Interviewer: What is the target?

Designer: An EthD family reductase from Sphingomonas, or possibly one domain of it.

Interviewer: Here is its sequence: MAILSLHYRMPEDGTFDFDYYTSEHLRLVQRIWGPLLTQVQVLKGVAAPGSQANPDFALITLLHFASDADLTSALAHPEAGSLQQDIANFSPVLPAMQFNSELAG

And here is the starting binder, a nanobody: QVQLQESGGGLVQPGGSLRLSCAASGTDIRYNPMGWYRQAPGKERELVASILLFGYKIYAESVEGRFTISRDNVKNTLYLQMNSLKPEDTAMYYCRDEYTKSWGQGTQVTVSS

In silico complex, binder last:
């Protein structure tokens, strides 16, 4: 079980397009990586209780794969560049990418 | 029209170094998965190094620690720095844009004393 996490920092001016992400970007993710994915979790950042400050991250996406090999195949997919190119439609910055394993369920 | 133009090959002694370049036009390689492949006479073309999503890099076991793939987004150029070259590295080296499925024409690397 392998998890790829993508962490999108909240832009200073708050310009992250959540609607585009959920309608268009996720559709592209499913089209290109769908056969390799076992689960997709998308977490929208919110202010801490009692705060009006923007969260550090606008969005965190957790992409689950059955194996490290499947994750590697996703990153090497010929059309993976379309996913990276699409980021400009919803985020002014590229996400930080991290490889994870599940520590506790 | 997508074009990939390799350069930087040549004849070098064992232990030497070469830097291969792949100048791209008709495509913006910043976001595309890119690879260096090589083919020795009588052998299948094999992957040497890849630069993938968000700059993640993969190397064949035979070259890891000796070769470095990199990309200059301003010049739209892919590089392969080849250090500690061995006779076994002798091959035609090809650049590939994995998104457009385009190949360069190749550049010959010959490692011989």
């Amino acid at each position: 079980m392998a998890i790829l996490s993508l962490h999108y920092r909240m832009p200073e001016d708050g310009t992250f397009d959540f609607d585009y992400y959920t309608s268009e970007h996720l559709r592209l993710v499913q089209r290109i990586w769908g056969p390799l994915l076992t689960q997709v979790q998308v977490l929208k950042g919110v202010a801490a209780p009692g705060s009006q400050a923007n969260p550090d991250f606008a969005l965190i996406t957790l992409l689950h794969f059955a194996s490290d090999a499947d994750l590697t195949s996703a990153l090497a997919h010929p059309e993976a560049g379309s996913l990276q190119q699409d980021i400009a439609n919803f985020s002014p910055v590229l996400p930080a990418m991290q490889f994870n394993s599940e520590l506790a369920g | 029209q997508v074009q990939l133009q390799e350069s930087g090959g040549g004849l070098v002694q064992p232990g030497g170094s070469l830097r291969l370049s792949c100048a791209a036009s008709g495509t913006d390689i910043r976001y595309n998965p890119m690879g260096w492949y090589r083919q020795a006479p009588g052998k299948e073309r094999e992957l040497v190094a890849s630069i993938l999503l968000f700059g993640y890099k993969i190397y064949a076991e035979s070259v890891e620690g000796r070769f470095t793939i990199s990309r200059d987004n301003v010049k739209n150029t892919l590089y392969l720095q080849m250090n500690s070259l061995k006779p076994e590295d002798t091959a035609m080296y090809y650049c590939r844009d994995e998104y457009t499925k385009s190949w360069g024409q190749g550049t010959q690397v010959t490692v011989s004393s």

Where is the site?

Designer: It spans target helix residues such as Trp33, Leu75 and Gln84, strand residues Met97 and Phe99, and loops carrying Pro78 and Pro95. Numbering runs sequentially along each chain, without an antibody scheme. All structures and outcomes here are model predictions, so experiments might show something different. Each trial alters the best binder so far, called the reference.

Interviewer: The opening trial changes leucine 52 to methionine and phenylalanine 54 to lysine in CDR2. Leu52 touches target Leu75 and Ala76; Phe54 touches target Leu6, Gln84, Ile87, Pro95 and Met97. Briefly: this pair and predicted binding?

Designer: Impairs it, and the variant cannot be placed reliably. A charge among mostly nonpolar neighbours could be costly, but neither substitution is tested alone.

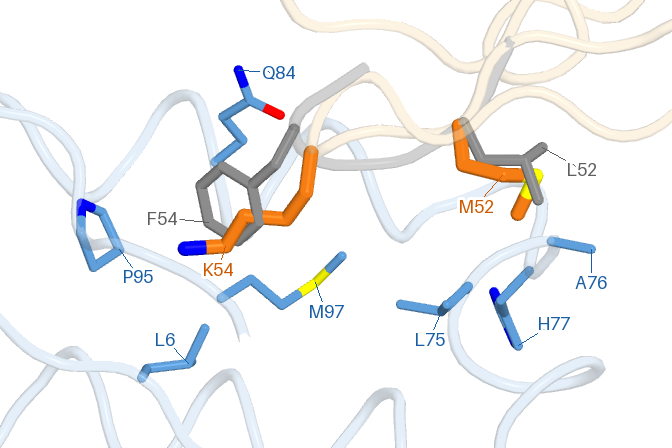
Leucine 52 to methionine and phenylalanine 54 to lysine, laid onto the earlier pose near target Leu75 and Met97, with old side chains gray, new ones orange and target residues blue. Dashes in these pictures mark polar contacts in a single prediction; some don't hold up in repeat predictions, and the text doesn't count them.

Interviewer: In CDR1, Tyr31 lies against target Gln84 and Gln85, and Pro33 against target Pro78. Do tyrosine 31 to leucine and proline 33 to phenylalanine make the modelled association less stable?

Designer: Yes, less stable. The binding position is uncertain, leaving no contacts to explain why.

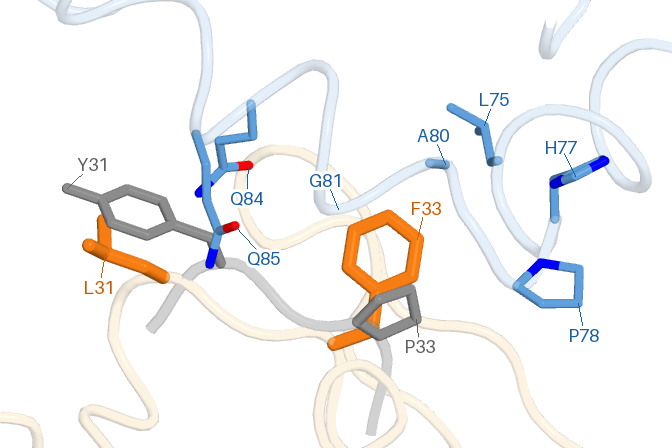
Tyrosine 31 to leucine and proline 33 to phenylalanine, with target Pro78, Gln84 and Gln85.

Interviewer: Now tyrosine 31 to leucine comes with leucine 52 to isoleucine, at the contacts with those glutamines and target Leu75 and Ala76. Does that favour predicted binding or disfavour it?

Designer: Disfavours it, again without a dependable placement. Either substitution could be responsible. The starting design remains the reference.

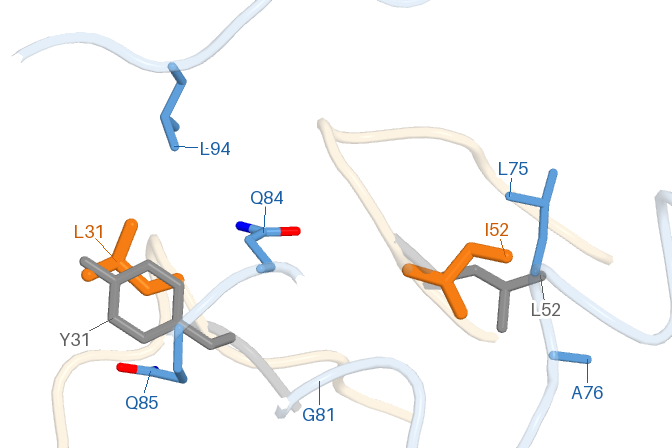
Tyrosine 31 to leucine and leucine 52 to isoleucine, with target Leu75, Ala76, Gln84 and Gln85.

Interviewer: The binder's Tyr99, in CDR3, rests on target Glu79. What does tyrosine 99 to histidine do to predicted binding?

Designer: Improves it greatly, and this becomes the reference. His99 hydrogen-bonds to the backbone of target Pro78. Its smaller ring probably puts a donor nitrogen within reach of that carbonyl.

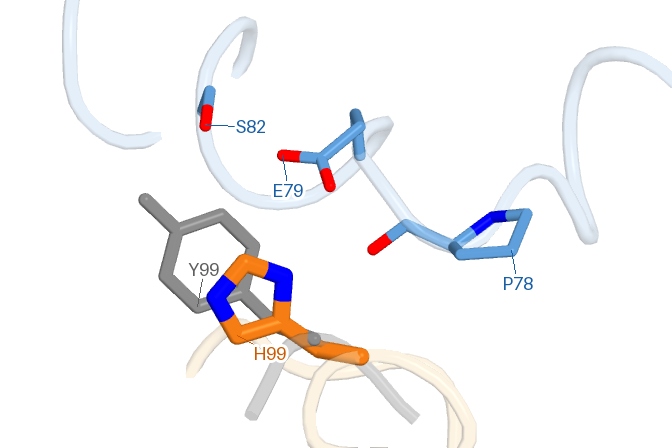
Tyrosine 99 to histidine, with target Pro78 and Glu79.

Interviewer: In CDR2, Leu53 sits among target Trp33, Leu75, Ala80 and Gln84. Does leucine 53 to phenylalanine destabilise the modelled complex?

Designer: No, it becomes more stable, so Phe53 is carried forward. It keeps those neighbours, reaches target Met97 and makes a backbone-to-backbone hydrogen bond with Leu75. Binder Pro33 also regains contact with target Pro78. The ring seems to fill this largely hydrophobic pocket better.

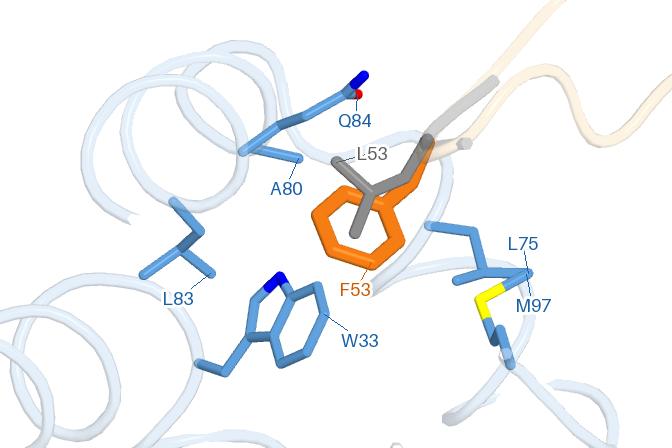
Leucine 53 to phenylalanine, with target Trp33, Leu75 and Met97.

Interviewer: Phe54 now touches target Gln84, Ile87, Pro95 and Met97, with a backbone hydrogen bond to Gln84, while Ile58 grazes target Thr72. Do phenylalanine 54 to leucine and isoleucine 58 to leucine favour predicted binding or disfavour it?

Designer: They favour it, and both join the reference. Leu54 keeps the bond and trades Ile87 for target Leu94, while Leu58 still only grazes Thr72. Binder Tyr56 gains target Met97, and binder Pro33 leaves target Pro78. Leucine may fit better at 54, but the credit cannot be divided.

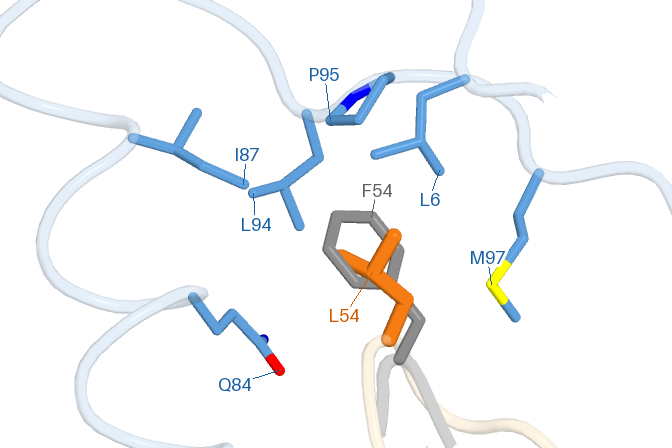
Phenylalanine 54 to leucine, with target Gln84, Ile87, Leu94 and Met97.

Interviewer: Leu54 lies against target Gln84, Leu94, Pro95 and Met97. Briefly: leucine 54 to isoleucine and predicted binding?

Designer: Impairs it. Ile54 keeps the backbone bond but loses Met97, although binder Phe53 picks up target Leu6. Branching nearer the backbone probably gives a poorer fit.

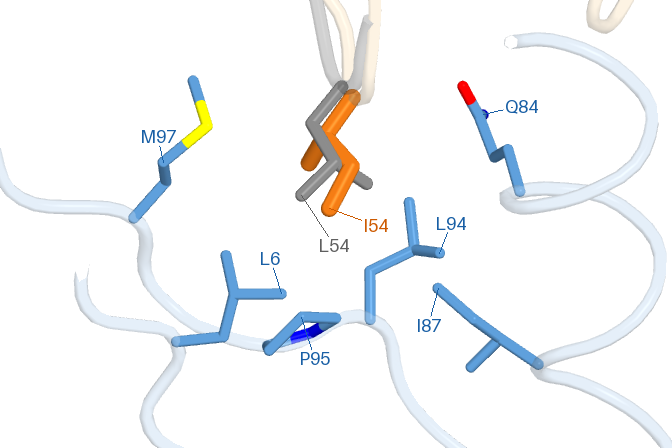
Leucine 54 to isoleucine, with target Gln84, Leu94, Pro95 and Met97.

Interviewer: In the reference, Phe53 contacts target Trp33, Leu75, Ala80, Leu83, Gln84 and Met97. Does reverting phenylalanine 53 to leucine make the computed association less stable?

Designer: Yes, it does. Leu83, Met97 and the backbone bond to Leu75 all drop away, which supports the idea that the pocket needs the ring's bulk.

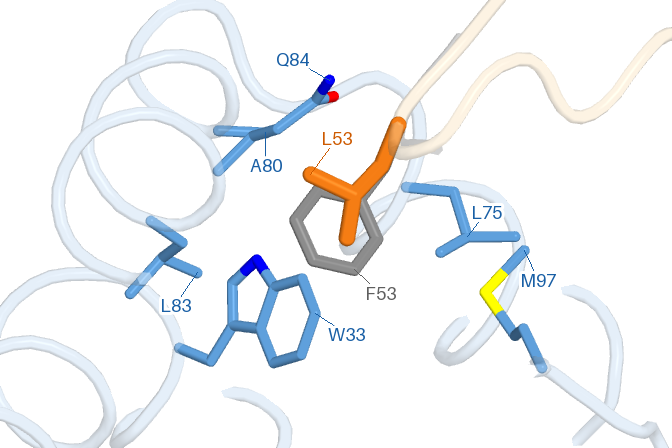
Phenylalanine 53 to leucine, with target Trp33, Leu75, Leu83 and Met97.

Interviewer: Tyr31 currently covers target Gly81, Gln84 and Gln85. Does tyrosine 31 to asparagine favour predicted binding or disfavour it?

Designer: Disfavours it. Yet Asn31 keeps those neighbours and adds a hydrogen bond to Gln84, and binder Pro33 meets target Pro78 again. The contacts don't explain the loss; perhaps a broad ring covers the helix better.

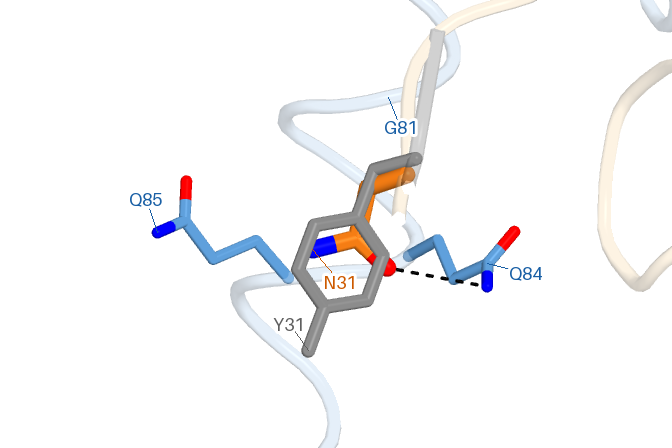
Tyrosine 31 to asparagine, with target Gly81, Gln84 and Gln85.

Interviewer: Take tyrosine 31 to arginine, on that same patch, with glutamate 98 to tryptophan in CDR3, where Glu98 just brushes target Pro78. Their effect on predicted binding?

Designer: They impair it. Arg31 has the same neighbours as tyrosine, and Trp98 leans on target Ala76. Those contacts reveal no clear cause in either substitution.

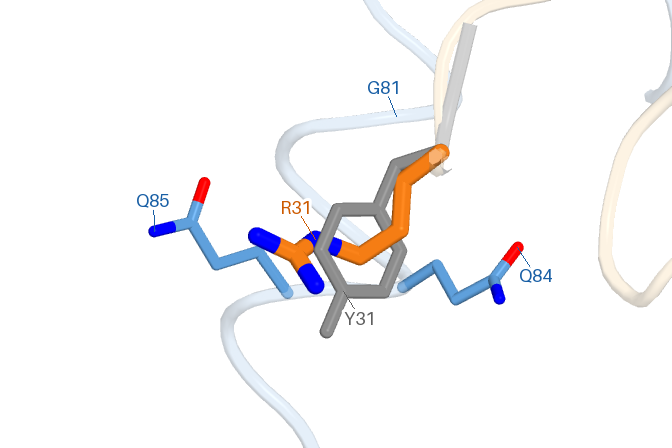
Tyrosine 31 to arginine, with target Gly81, Gln84 and Gln85.

Interviewer: Phe53 occupies the pocket by target Trp33, and His99 bonds to target Pro78. Is the modelled association less stable with phenylalanine 53 to leucine and histidine 99 to lysine?

Designer: Yes, less stable. Leu53 retains only Trp33, Leu75 and Ala80, and Lys99 touches Pro78 without the hydrogen bond. Leu53 is unfavourable by itself, so lysine's share is unclear.

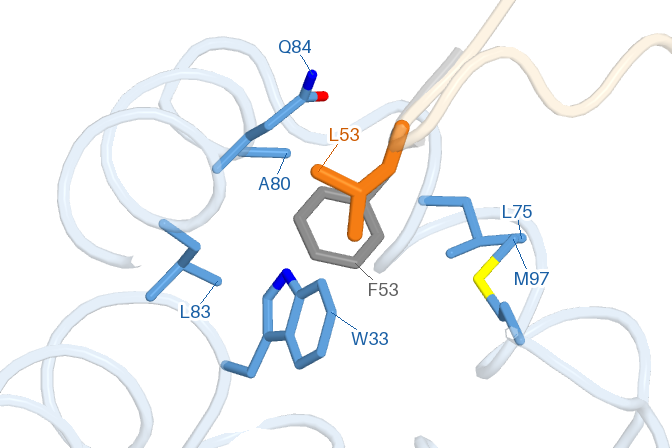
Phenylalanine 53 to leucine, with target Trp33, Leu75 and Ala80.

Interviewer: Near Phe53 and its pocket, Tyr56 in CDR2 spans target Leu75, Met97 and Phe99. Do phenylalanine 53 to methionine and tyrosine 56 to methionine favour predicted binding or disfavour it?

Designer: They strongly disfavour it. Met53 loses Met97 and the backbone bond, Met56 loses Leu75, and binder Leu54 loses target Leu94. Flexible chains may be poor replacements for flat rings here, though their effects aren't separated.

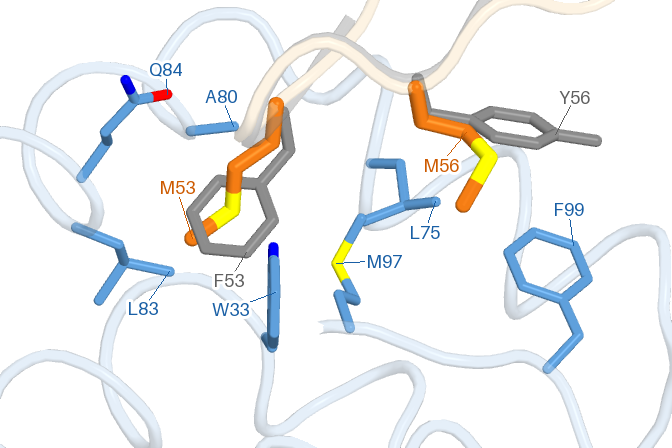
Phenylalanine 53 to methionine and tyrosine 56 to methionine, with target Leu75, Met97 and Phe99.

Interviewer: Back to Leu54, beside target Gln84, Leu94, Pro95 and Met97. Briefly: leucine 54 to asparagine and predicted binding?

Designer: Impairs it severely, and no trustworthy binding position emerges. Asparagine is similar in size but polar, so burying it on this greasy patch is probably costly.

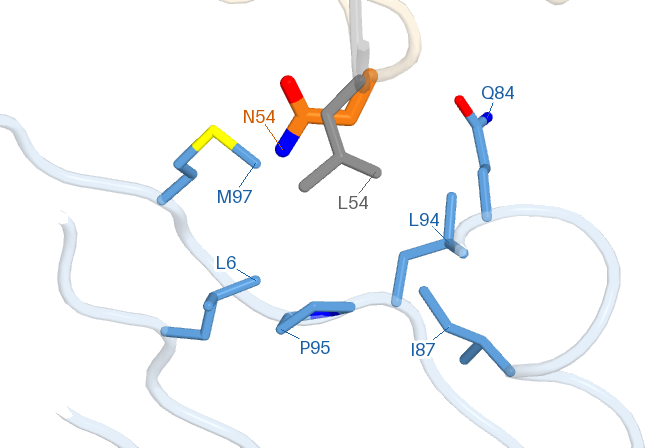
Leucine 54 to asparagine, with target Leu94, Pro95 and Met97.

Interviewer: Does tyrosine 56 to glycine, at the contact with target Leu75, Met97 and Phe99, make the computed association less stable?

Designer: Yes, much less. Gly56 hardly reaches Met97, and binder Leu54 loses target Leu94. Removing the ring likely uncovers hydrophobic surface and may loosen the loop.

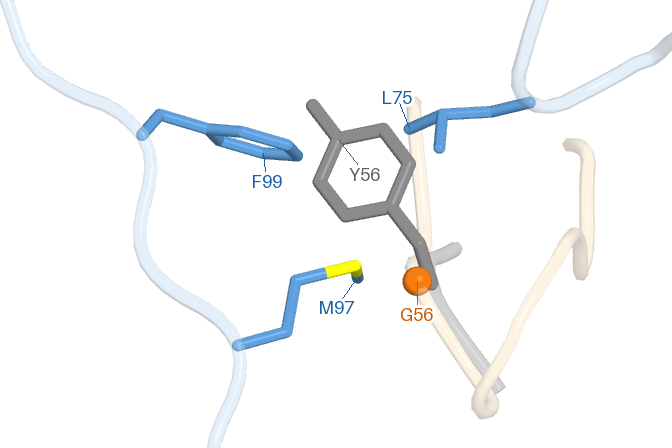
Tyrosine 56 to glycine, with target Leu75, Met97 and Phe99.

Interviewer: What about phenylalanine 53 to serine, in the pocket lined by target Trp33, Leu75, Leu83 and Met97? Is predicted binding favoured or disfavoured?

Designer: Heavily disfavoured. Ser53 touches only Leu75, and binder Leu54 again loses target Leu94. The backbone bond to Leu75 survives, suggesting that it cannot compensate for an emptied pocket.

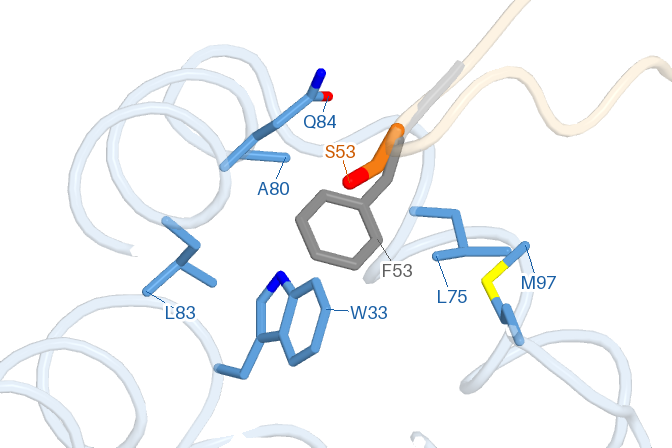
Phenylalanine 53 to serine, with target Trp33, Leu75, Leu83 and Met97.

Interviewer: Leu54 sits on the patch around target Pro95, and His99 bonds to target Pro78. What do leucine 54 to isoleucine and histidine 99 to asparagine do to predicted binding?

Designer: Impair it greatly. Ile54 loses target Leu94 and Met97, while Asn99 touches Pro78 and preserves the hydrogen bond. Isoleucine alone costs less, so asparagine seems to add to the penalty despite that bond.

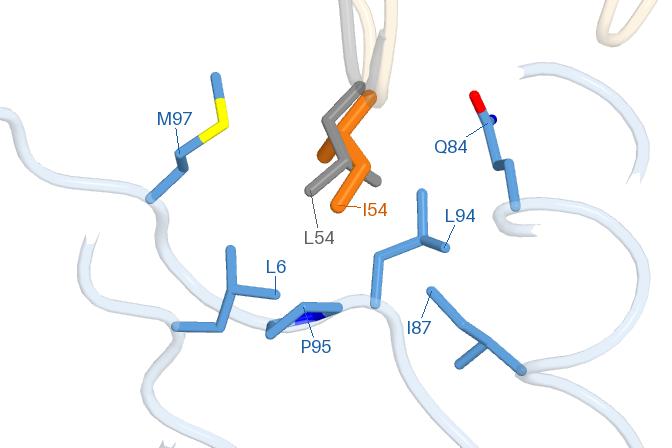
Leucine 54 to isoleucine, with target Gln84, Leu94, Pro95 and Met97.

Interviewer: At that same bond to target Pro78, does histidine 99 to tryptophan make the modelled association less stable?

Designer: Yes. Trp99 lies against target Pro78 and Glu79, and binder Pro33 also touches Pro78, but the hydrogen bond is gone. Like tyrosine, the larger ring apparently cannot match histidine's geometry.

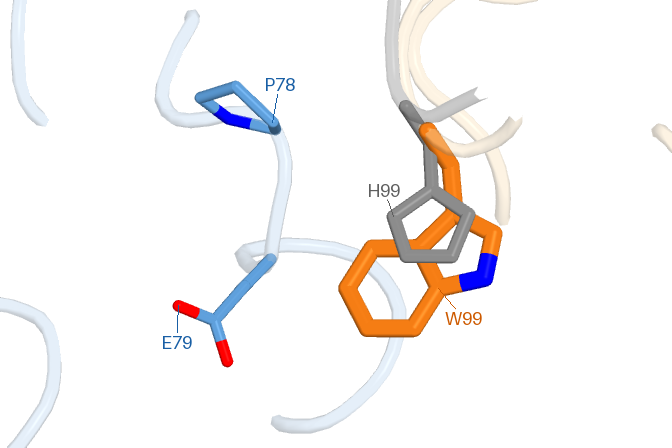
Histidine 99 to tryptophan, with target Pro78 and Glu79.

Interviewer: Which design is best overall?

Designer: The one carrying Phe53, Leu54, Leu58 and His99. It is predicted to bind far better than the start, with a confidently modelled interface.

Its sequence is: QVQLQESGGGLVQPGGSLRLSCAASGTDIRYNPMGWYRQAPGKERELVASILFLGYKLYAESVEGRFTISRDNVKNTLYLQMNSLKPEDTAMYYCRDEHTKSWGQGTQVTVSS

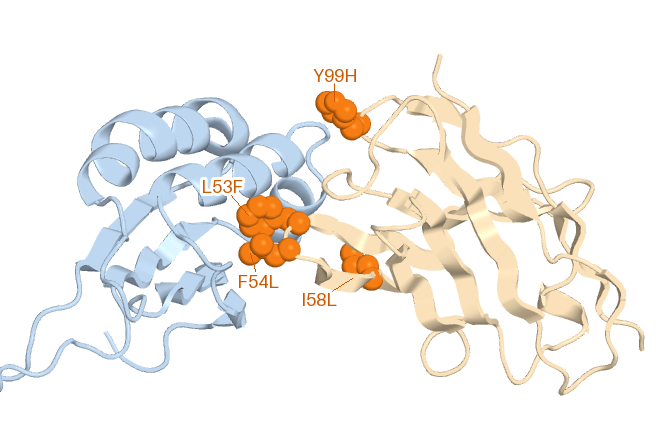
The final complex, with the target pale blue, the binder pale orange and side chains that differ from the start as orange spheres.

Interviewer: So what does this target want from a binder?

Designer: The predictions favour a hydrophobic CDR2: phenylalanine at 53 filling the pocket by target Trp33 and Leu75, leucine at 54 against target Leu94, Pro95 and Met97, and tyrosine at 56 over target Leu75, Met97 and Phe99. They also favour histidine at 99, bonding to target Pro78's backbone, and keeping tyrosine at 31 along the helix. Evidence for the leucines at 52 and 58 comes only from paired substitutions.

They argue against smaller side chains at 53 and 56, polar ones or isoleucine at 54, and larger rings at 99. Avoid giving up close packing for a hydrogen bond, since several variants keep or gain one and are still predicted to bind worse.